Biochemist: The target is 5-formyltetrahydrofolate cyclo-ligase from Gammaproteobacteria, the enzyme that converts 5-formyltetrahydrofolate to 5,10-methenyltetrahydrofolate using ATP. Its sequence is: MNTQKRQQIRTEIRKIRANLTALQQHQAEQSVTQHALNLIEQRQAKNIALYFSFDGEISTKALIQSLWMQNKNVYLPVLHPFTKHYLLFLRYLPDTPMKQNQFGIWEPKLNVQNVLPLNELDILFTPLVAFDKKGNRLGMGGGFYDRTLQNWQNKSFIPVGLAYQCQQVENLPTEHWDVPLFDILVG
The binder is a 67-residue minibinder, and it starts as: QKYYNPNGDYTEEELKELFQALKKYFISRGIKTKLIDPEDEDYEEILEELEGSENPEIFFLILDKLQ

This is the structural model for those sequences.
């Protein structure tokens, strides 16, 4: 059963990821950051959404700093107030007012003028628990990104995963409607 | 409640004001908005159709009880 197998994978990978040393985490972050910056340059991307690392996810701090230094527009997700499992993406600057949501995750305070319409987004860096060589992604299971990623090939952005090498599995259980990400950058 | 309020920290009046502000903002950016009823029997099908459009930013905008 895919649900039970998916949950087993989540548990196993989160345990392995939690055992990475600080040096391993730092080296992976630097590697992924460089890969991400190369992709952003290739695509001439200006509007980049990403996430604050939560629950052992690979850090995005170095990437965010680099994007600001390059005068790119950086966006963070905020829970959509009207639609379950949807996200708004809000401009993130060093002085952006922040708050914690009900899950304890930091997000920008909702300011409508800072919302990026999804059709203006260039790249969405996507958190994940596990991935395979085909580009399939397994998230935390809460469905936070599912609606945004649905039919992404018809949307203006490309979704790109950021991951540690230890998050790779051989075969992720998938459904016939699942679509791989554009790419997964491995630290 | 008519709205999904995931943080639980918005009052009914704040949600109404936020809804109108988001709608006005997206219209000013030339983005089409759709008013949908989250209690519509076809709600999930309507959301799927909107997700395939160029303007999926506002998927339901029900204010029938707030007018």
């Amino acid at each position: 059963m895919n649900t039970q197998k998916r949950q087993q994978i989540r548990t196993e990978i989160r345990k392995i990821r939690a055992n990475l040393t600080a040096l391993q985490q730092h080296q992976a972050e630097q590697s992924v950051t460089q890969h991400a910056l190369n992709l952003i340059e290739q695509r001439q991307a200006k509007n980049i959404a990403l996430y604050f690392s939560f629950d052992g996810e690979i850090s995005t701090k170095a990437l965010i700093q680099s994007l600001w230094m390059q005068n790119k527009n950086v966006y963070l997700p905020v829970l959509h107030p009207f639609t379950k499992h949807y996200l708004l993406f809000l401009r993130y600057l060093p002085d952006t007012p922040m708050k914690q949501n009900q899950f304890g995750i930091w997000e920008p305070k909702l300011n409508v003028q800072n919302v990026l319409p999804l059709n203006e987004l260039d790249i969405l860096f996507t958190p994940l628990v596990a991935f395979d060589k085909k580009g399939n992604r397994l998230g935390m299971g809460g469905g936070f990104y599912d609606r945004t990623l649905q039919n992404w090939q018809n949307k203006s952005f490309i979704p790109v995963g950021l991951a540690y090498q230890c998050q790779q599995v051989e075969n992720l259980p998938t459904e016939h409607w699942d679509v791989p990400l554009f790419d997964i950058l491995v630290g | 409640q008519k709205y999904y309020n995931p943080n639980g920290d918005y009052t009914e009046e704040e949600l109404k004001e936020l809804f109108q502000a988001l709608k006005k903002y997206f219209i000013s950016r030339g983005i089409k908005t759709k008013l949908i009823d989250p209690e519509d029997e076809d709600y999930e099908e309507i959301l799927e159709e909107l997700e395939g459009s160029e303007n999926p930013e506002i998927f339901f905008l029900i204010l029938d009880k707030l007018q």
Where does the binder sit?

Structural biologist: On a mostly greasy patch of the target. F82 is at its center, in a loop with P81, T83, K84 and Y86. L110, V112, V115 and P117 extend the patch, while K99, N101 and E120 add charge and polarity near its edges. In the starting design, the binder's first loop reaches P81, K84, K99, N101 and Q102. Its helix 1 covers F82, L110, V112, V115 and P117, and helices 2 and 3 add contacts around Y86 and R147. None of this is measured: the structures are models, and every effect on binding is a computed judgment, drawn from how a structure prediction model rates the interface.

Biochemist: Take the mutant Y43→F/L63→Y first. Position 43 is in helix 2 and position 63 in helix 3. What happens?

Structural biologist: Predicted affinity increases, and both mutations enter the working design. The contacts don't explain why. Y43 only grazes the target's T83, and F43 has no lasting contact at all. Position 63 touches nothing steadily before or after. Elsewhere, the binder's E51 even loses its contacts with Y86 and R147. With two mutations together, neither can be given the credit.

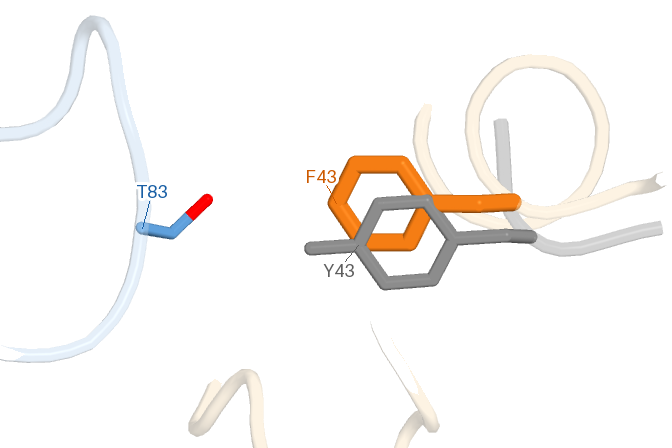
Close-up of Y43→F beside target residue T83, with the old side chain in gray, the new one in orange and the target in blue. In every panel, a dashed line is a polar contact in that particular model; the text counts only contacts that most of the models share.

Biochemist: Next is L22→F/E44→A, one mutation in helix 1 and one in helix 2.

Structural biologist: That mutant's predicted affinity decreases, so L22 and E44 stay. F22 actually touches more of the target than L22 does: L22 rests on L88 and V112, while F22 also reaches P81, F82, L110 and V115. But the whole binder shifts, and Y25 loses its contact with V115. E44 pairs with the target's R147, opposite charges together, and A44 can't. Perhaps the bulkier ring disturbs the fit, or perhaps the lost charge pair matters; the mutant doesn't separate them.

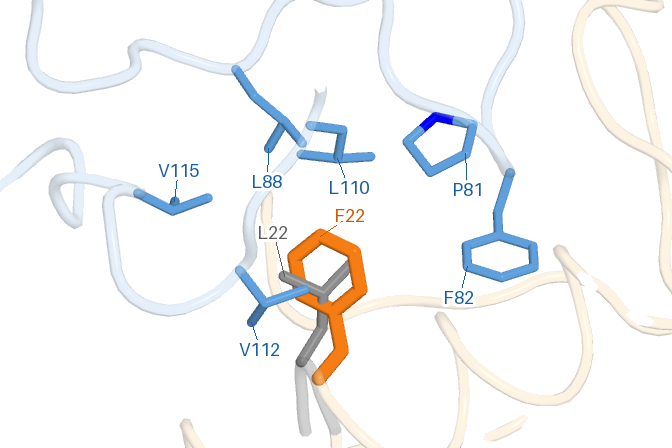
Close-up of L22→F with target residues P81, F82, L88, L110, V112 and V115.

Biochemist: What about Y25→H/K34→G? Position 25 is in helix 1, and 34 is in the loop that follows it.

Structural biologist: Predicted affinity increases, and the working design now carries H25 and G34. Y25 touches V112, Q113 and V115, and its side chain hydrogen-bonds to the backbone of V115. H25 keeps V112 and Q113 and hydrogen-bonds to the backbone of both V112 and V115. A smaller polar ring probably suits this spot, though G34 arrives with it and touches nothing steadily. The binder also shifts, which costs E44 its salt bridge with R147 and brings T33 against E120.

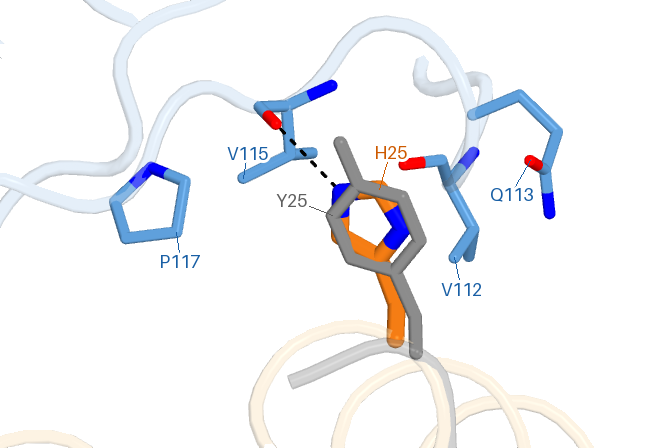
Close-up of Y25→H with target residues V112, Q113, V115 and P117.

Biochemist: Now F19→N/F60→L, in helices 1 and 3.

Structural biologist: Here predicted affinity decreases, and both phenylalanines are kept. F19 lies against the target's F82. N19 still touches it, but a small polar side chain is likely a poorer partner for an aromatic ring. F60 sits on Y86 and R147, whereas L60 moves to H80. Either change could be responsible.

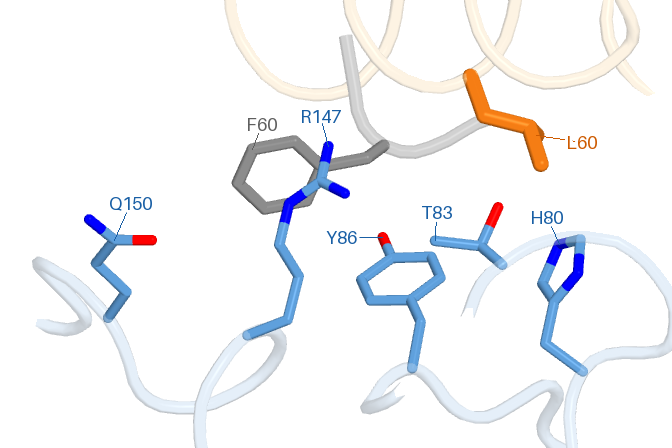
Close-up of F60→L with target residues H80, T83, Y86, R147 and Q150.

Biochemist: L18→E comes alone, in the middle of helix 1.

Structural biologist: Predicted affinity decreases sharply, and the model can't place the mutant with confidence. The working design keeps L18, which nestles among P81, F82 and L110. All three are nonpolar, so a negative charge there most likely has nothing to pair with. As the only mutation, it carries the whole loss.

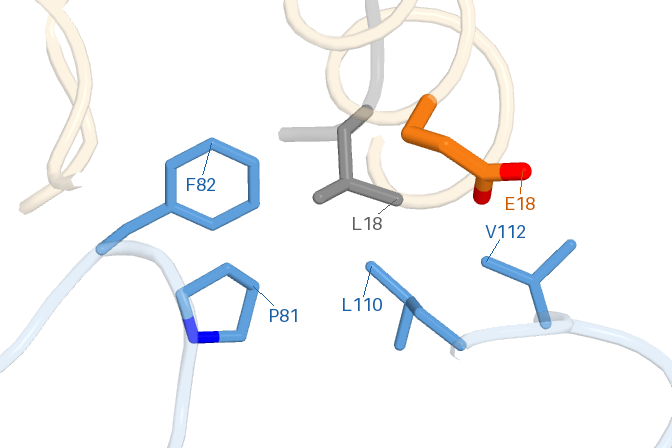
Close-up of L18→E with target residues P81, F82, L110 and V112.

Biochemist: Another single mutation is S53→E, in the loop before helix 3.

Structural biologist: Predicted affinity increases, and E53 joins the working design. Neither S53 nor E53 has a steady contact with the target, so the benefit isn't a direct one that we can see. Around it, A21 now meets V112, F60 meets H80, and D64 hydrogen-bonds to Y86, while E57 loses a salt bridge with R147. Whether those changes cause the gain is unclear.

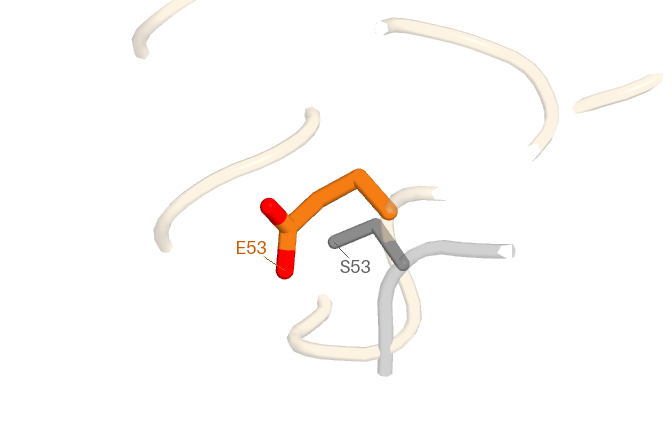
Close-up of S53→E, with no target residue close enough to be drawn.

Biochemist: How does F19→M/E57→D do? That is helix 1 again, plus the start of helix 3.

Structural biologist: Its predicted affinity decreases, so F19 and E57 remain. M19 still rests on F82, and D57 gains a hydrogen bond to T83, where E57 has only a glancing touch on F82 and T83. So the contact list alone doesn't predict the loss. Methionine is greasy but not aromatic, which may make it a weaker match for F82, though D57 could also contribute.

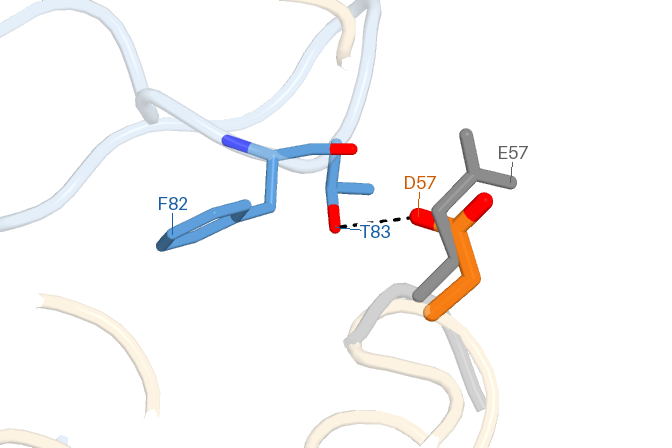
Close-up of E57→D in the mutant with F19→M, with target residues F82 and T83.

Biochemist: And D9→N/E57→D, with position 9 in the first loop?

Structural biologist: Predicted affinity decreases sharply, and the working design is unchanged. D9 forms a salt bridge with the target's K99. N9 has no charge to offer that lysine and makes no steady contact. D57 only brushes T83 this time. The lost charge pair is a plausible cause, but with E57→D present as well, it isn't isolated.

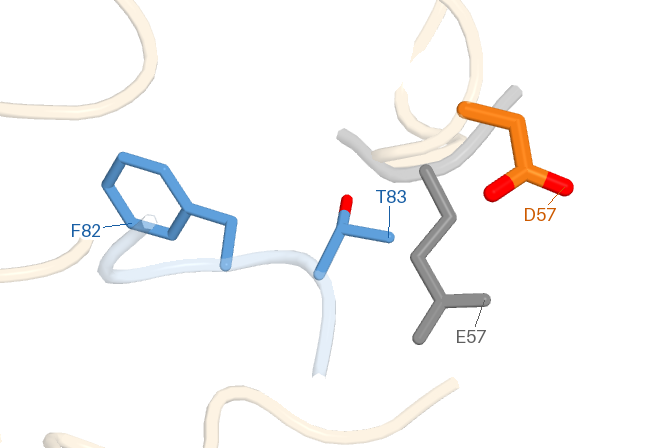
Close-up of E57→D in the mutant with D9→N, with target residues F82 and T83.

Biochemist: F26→S is a single mutation toward the end of helix 1.

Structural biologist: Predicted affinity decreases, and F26 stays. It covers V115 and P117, while S26 reaches nothing steadily. Serine is probably too small and too polar to replace that greasy cover. The neighboring Y63 also lets go of P117.

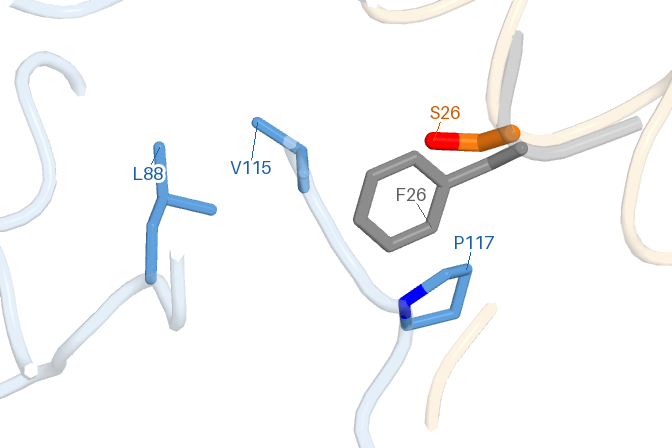
Close-up of F26→S with target residues L88, V115 and P117.

Biochemist: Then there's Y4→Q/P56→W, in the first loop and helix 3.

Structural biologist: This brings a large decrease in predicted affinity, and Y4 and P56 are retained. Y4 spreads over P81, F82, T83 and K84. Q4 keeps the last three but loses P81, perhaps because it lacks the aromatic ring. P56 and W56 both sit on F82. The first loop loosens too: N5 loses its backbone pairing with P81, P6 leaves L79, and N7 leaves N101. The two mutations can't be told apart here.

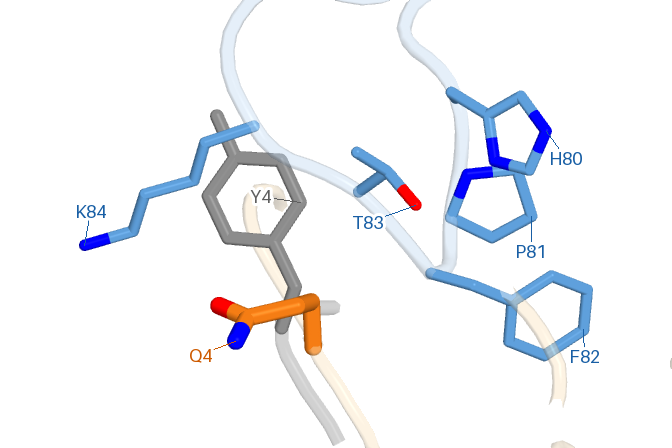
Close-up of Y4→Q in the mutant with P56→W, with target residues H80, P81, F82, T83 and K84.

Biochemist: What does F19→R/A21→E do, with both positions in helix 1?

Structural biologist: Predicted affinity decreases sharply, so F19 and A21 are kept. R19 still touches F82 and E21 still touches V112, just as F19 and A21 do. What changes is the chemistry: two charges now face nonpolar residues, a likely penalty, though the share of each is unknown.

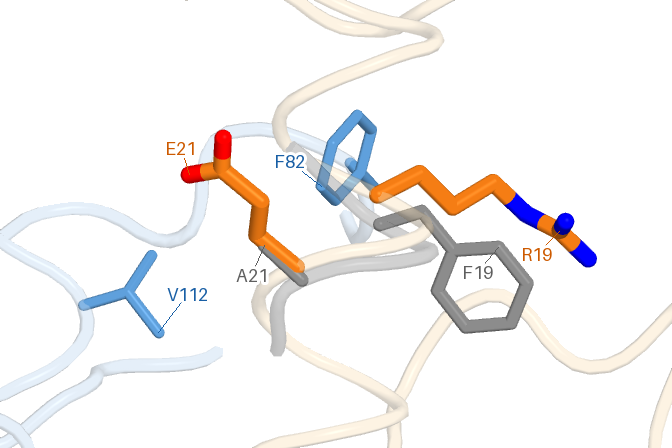
Close-up of F19→R and A21→E with target residues F82 and V112.

Biochemist: Consider N7→Y/D64→L, in the first loop and helix 3.

Structural biologist: Predicted affinity decreases, and the working design keeps N7 and D64. N7 is busy: it sits against N101, and its side chain hydrogen-bonds to E107 and to the backbone of Q102. Y7 trades all that for P81 and a hydrogen bond to the backbone of L79. D64 hydrogen-bonds to Y86, while L64 can only rest against it. Losing polar partners at both sites may explain the result, but not which site matters more.

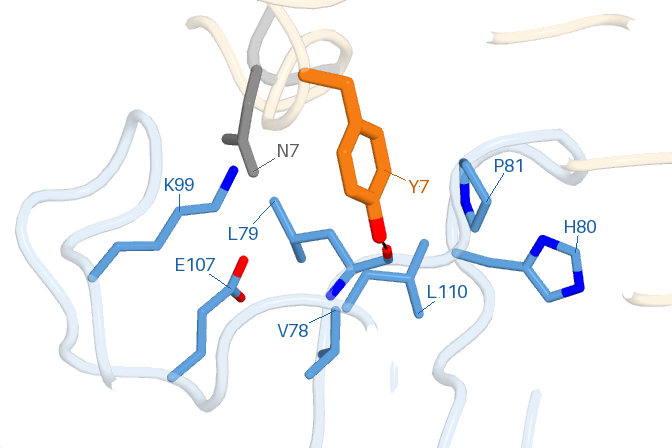
Close-up of N7→Y with target residues V78, L79, H80, P81, K99, E107 and L110.

Biochemist: Back to position 25 with H25→D/L35→M, the second being in the loop after helix 1.

Structural biologist: Predicted affinity decreases sharply, and H25 and L35 stay. D25 still touches V112 but loses Q113 and both hydrogen bonds to the target's backbone. A short, negatively charged side chain seems a poor substitute for histidine. L35 has only a light touch on N119, and M35 has none, so its part is probably small but isn't ruled out.

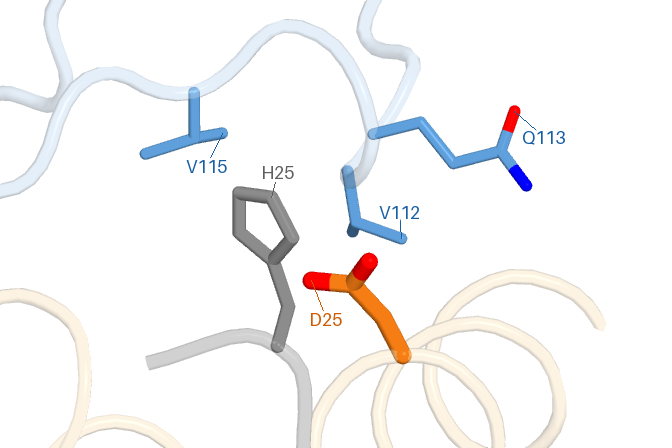
Close-up of H25→D with target residues V112, Q113 and V115.

Biochemist: How about F19→V/F26→E, both in helix 1?

Structural biologist: Predicted affinity decreases sharply, and the model finds no placement it trusts, so both phenylalanines remain. In the working design, F19 covers F82, and F26 covers V115 and P117. V19 is smaller and has no ring, and E26 puts a charge against nonpolar residues. Both probably hurt, in proportions this mutant can't reveal.

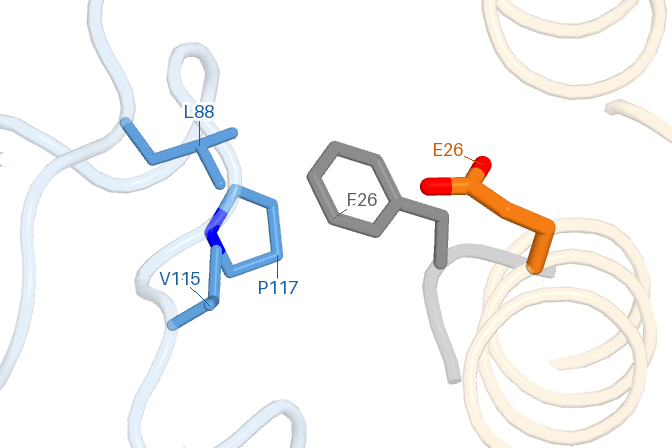
Close-up of F26→E with target residues L88, V115 and P117.

Biochemist: And Y4→Q/H25→M, in the first loop and helix 1?

Structural biologist: Predicted affinity decreases sharply, and Y4 and H25 hold their places. Q4 keeps K84 and pairs with P81 through its backbone, but its side chain no longer covers P81, F82 and T83. M25 touches V112 and V115, yet it can't make histidine's hydrogen bonds to their backbone. Either loss could weigh heavily.

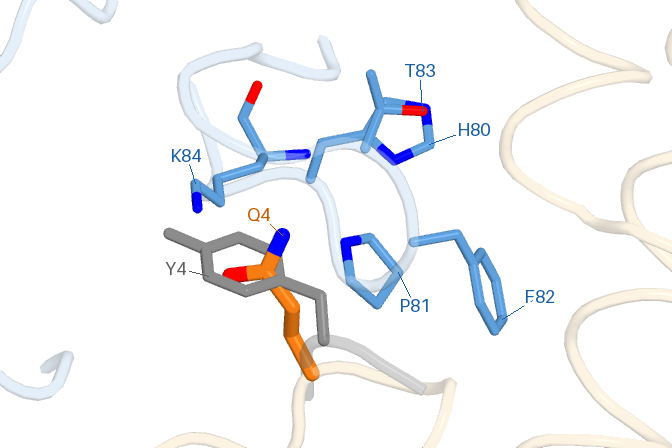
Close-up of Y4→Q in the mutant with H25→M, with target residues H80, P81, F82, T83 and K84.

Biochemist: So which design comes out best overall?

Structural biologist: The working design with F43, Y63, H25, G34 and E53. Its predicted affinity is far higher than the starting design's, and the model is confident in its interface. Its sequence is: QKYYNPNGDYTEEELKELFQALKKHFISRGIKTGLIDPEDEDFEEILEELEGEENPEIFFLIYDKLQ

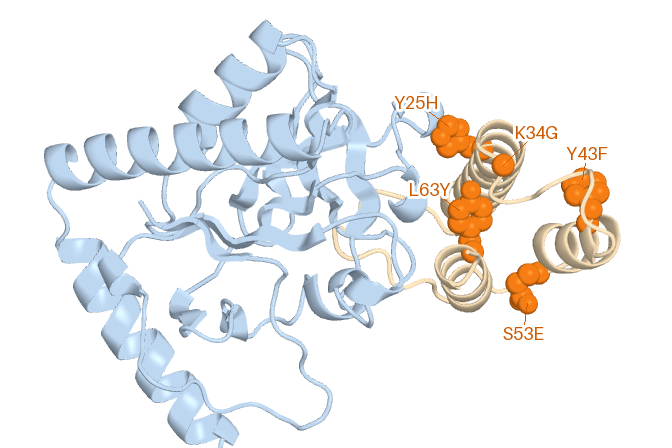
The whole final complex, with the target in pale blue, the binder in pale orange and the side chains that differ from the start as orange spheres.

Biochemist: What does this target want from a binder?

Structural biologist: The predictions favor a greasy, largely aromatic helix 1 over the patch around F82. L18 has the clearest case: a charge there, tested alone, is predicted to be very costly. F26 should stay large and nonpolar over V115 and P117, since serine alone lowers predicted affinity. At position 19, asparagine, methionine, arginine and valine all accompany losses, which favors phenylalanine against F82, although each comes with a second mutation.

Biochemist: And the polar positions?

Structural biologist: Position 25 favors histidine, which both touches the target and hydrogen-bonds to the backbone of V112 and V115. Aspartate and methionine lose those bonds in mutants that do much worse, again with partners. In the first loop, the predictions favor an aromatic Y4 over P81, F82, T83 and K84, a polar N7 near N101, Q102 and E107, and a negative D9 facing K99. The evidence for those three is also shared with other mutations.

Biochemist: What should a designer avoid?

Structural biologist: Charges against the nonpolar patch, and small polar side chains where a large greasy one does the covering. Don't judge by contact counts either: F22 touches more of the target, yet its mutant is predicted to bind less well. And don't ignore residues away from the interface, because E53 raises predicted affinity without touching the target, for reasons the contacts don't show.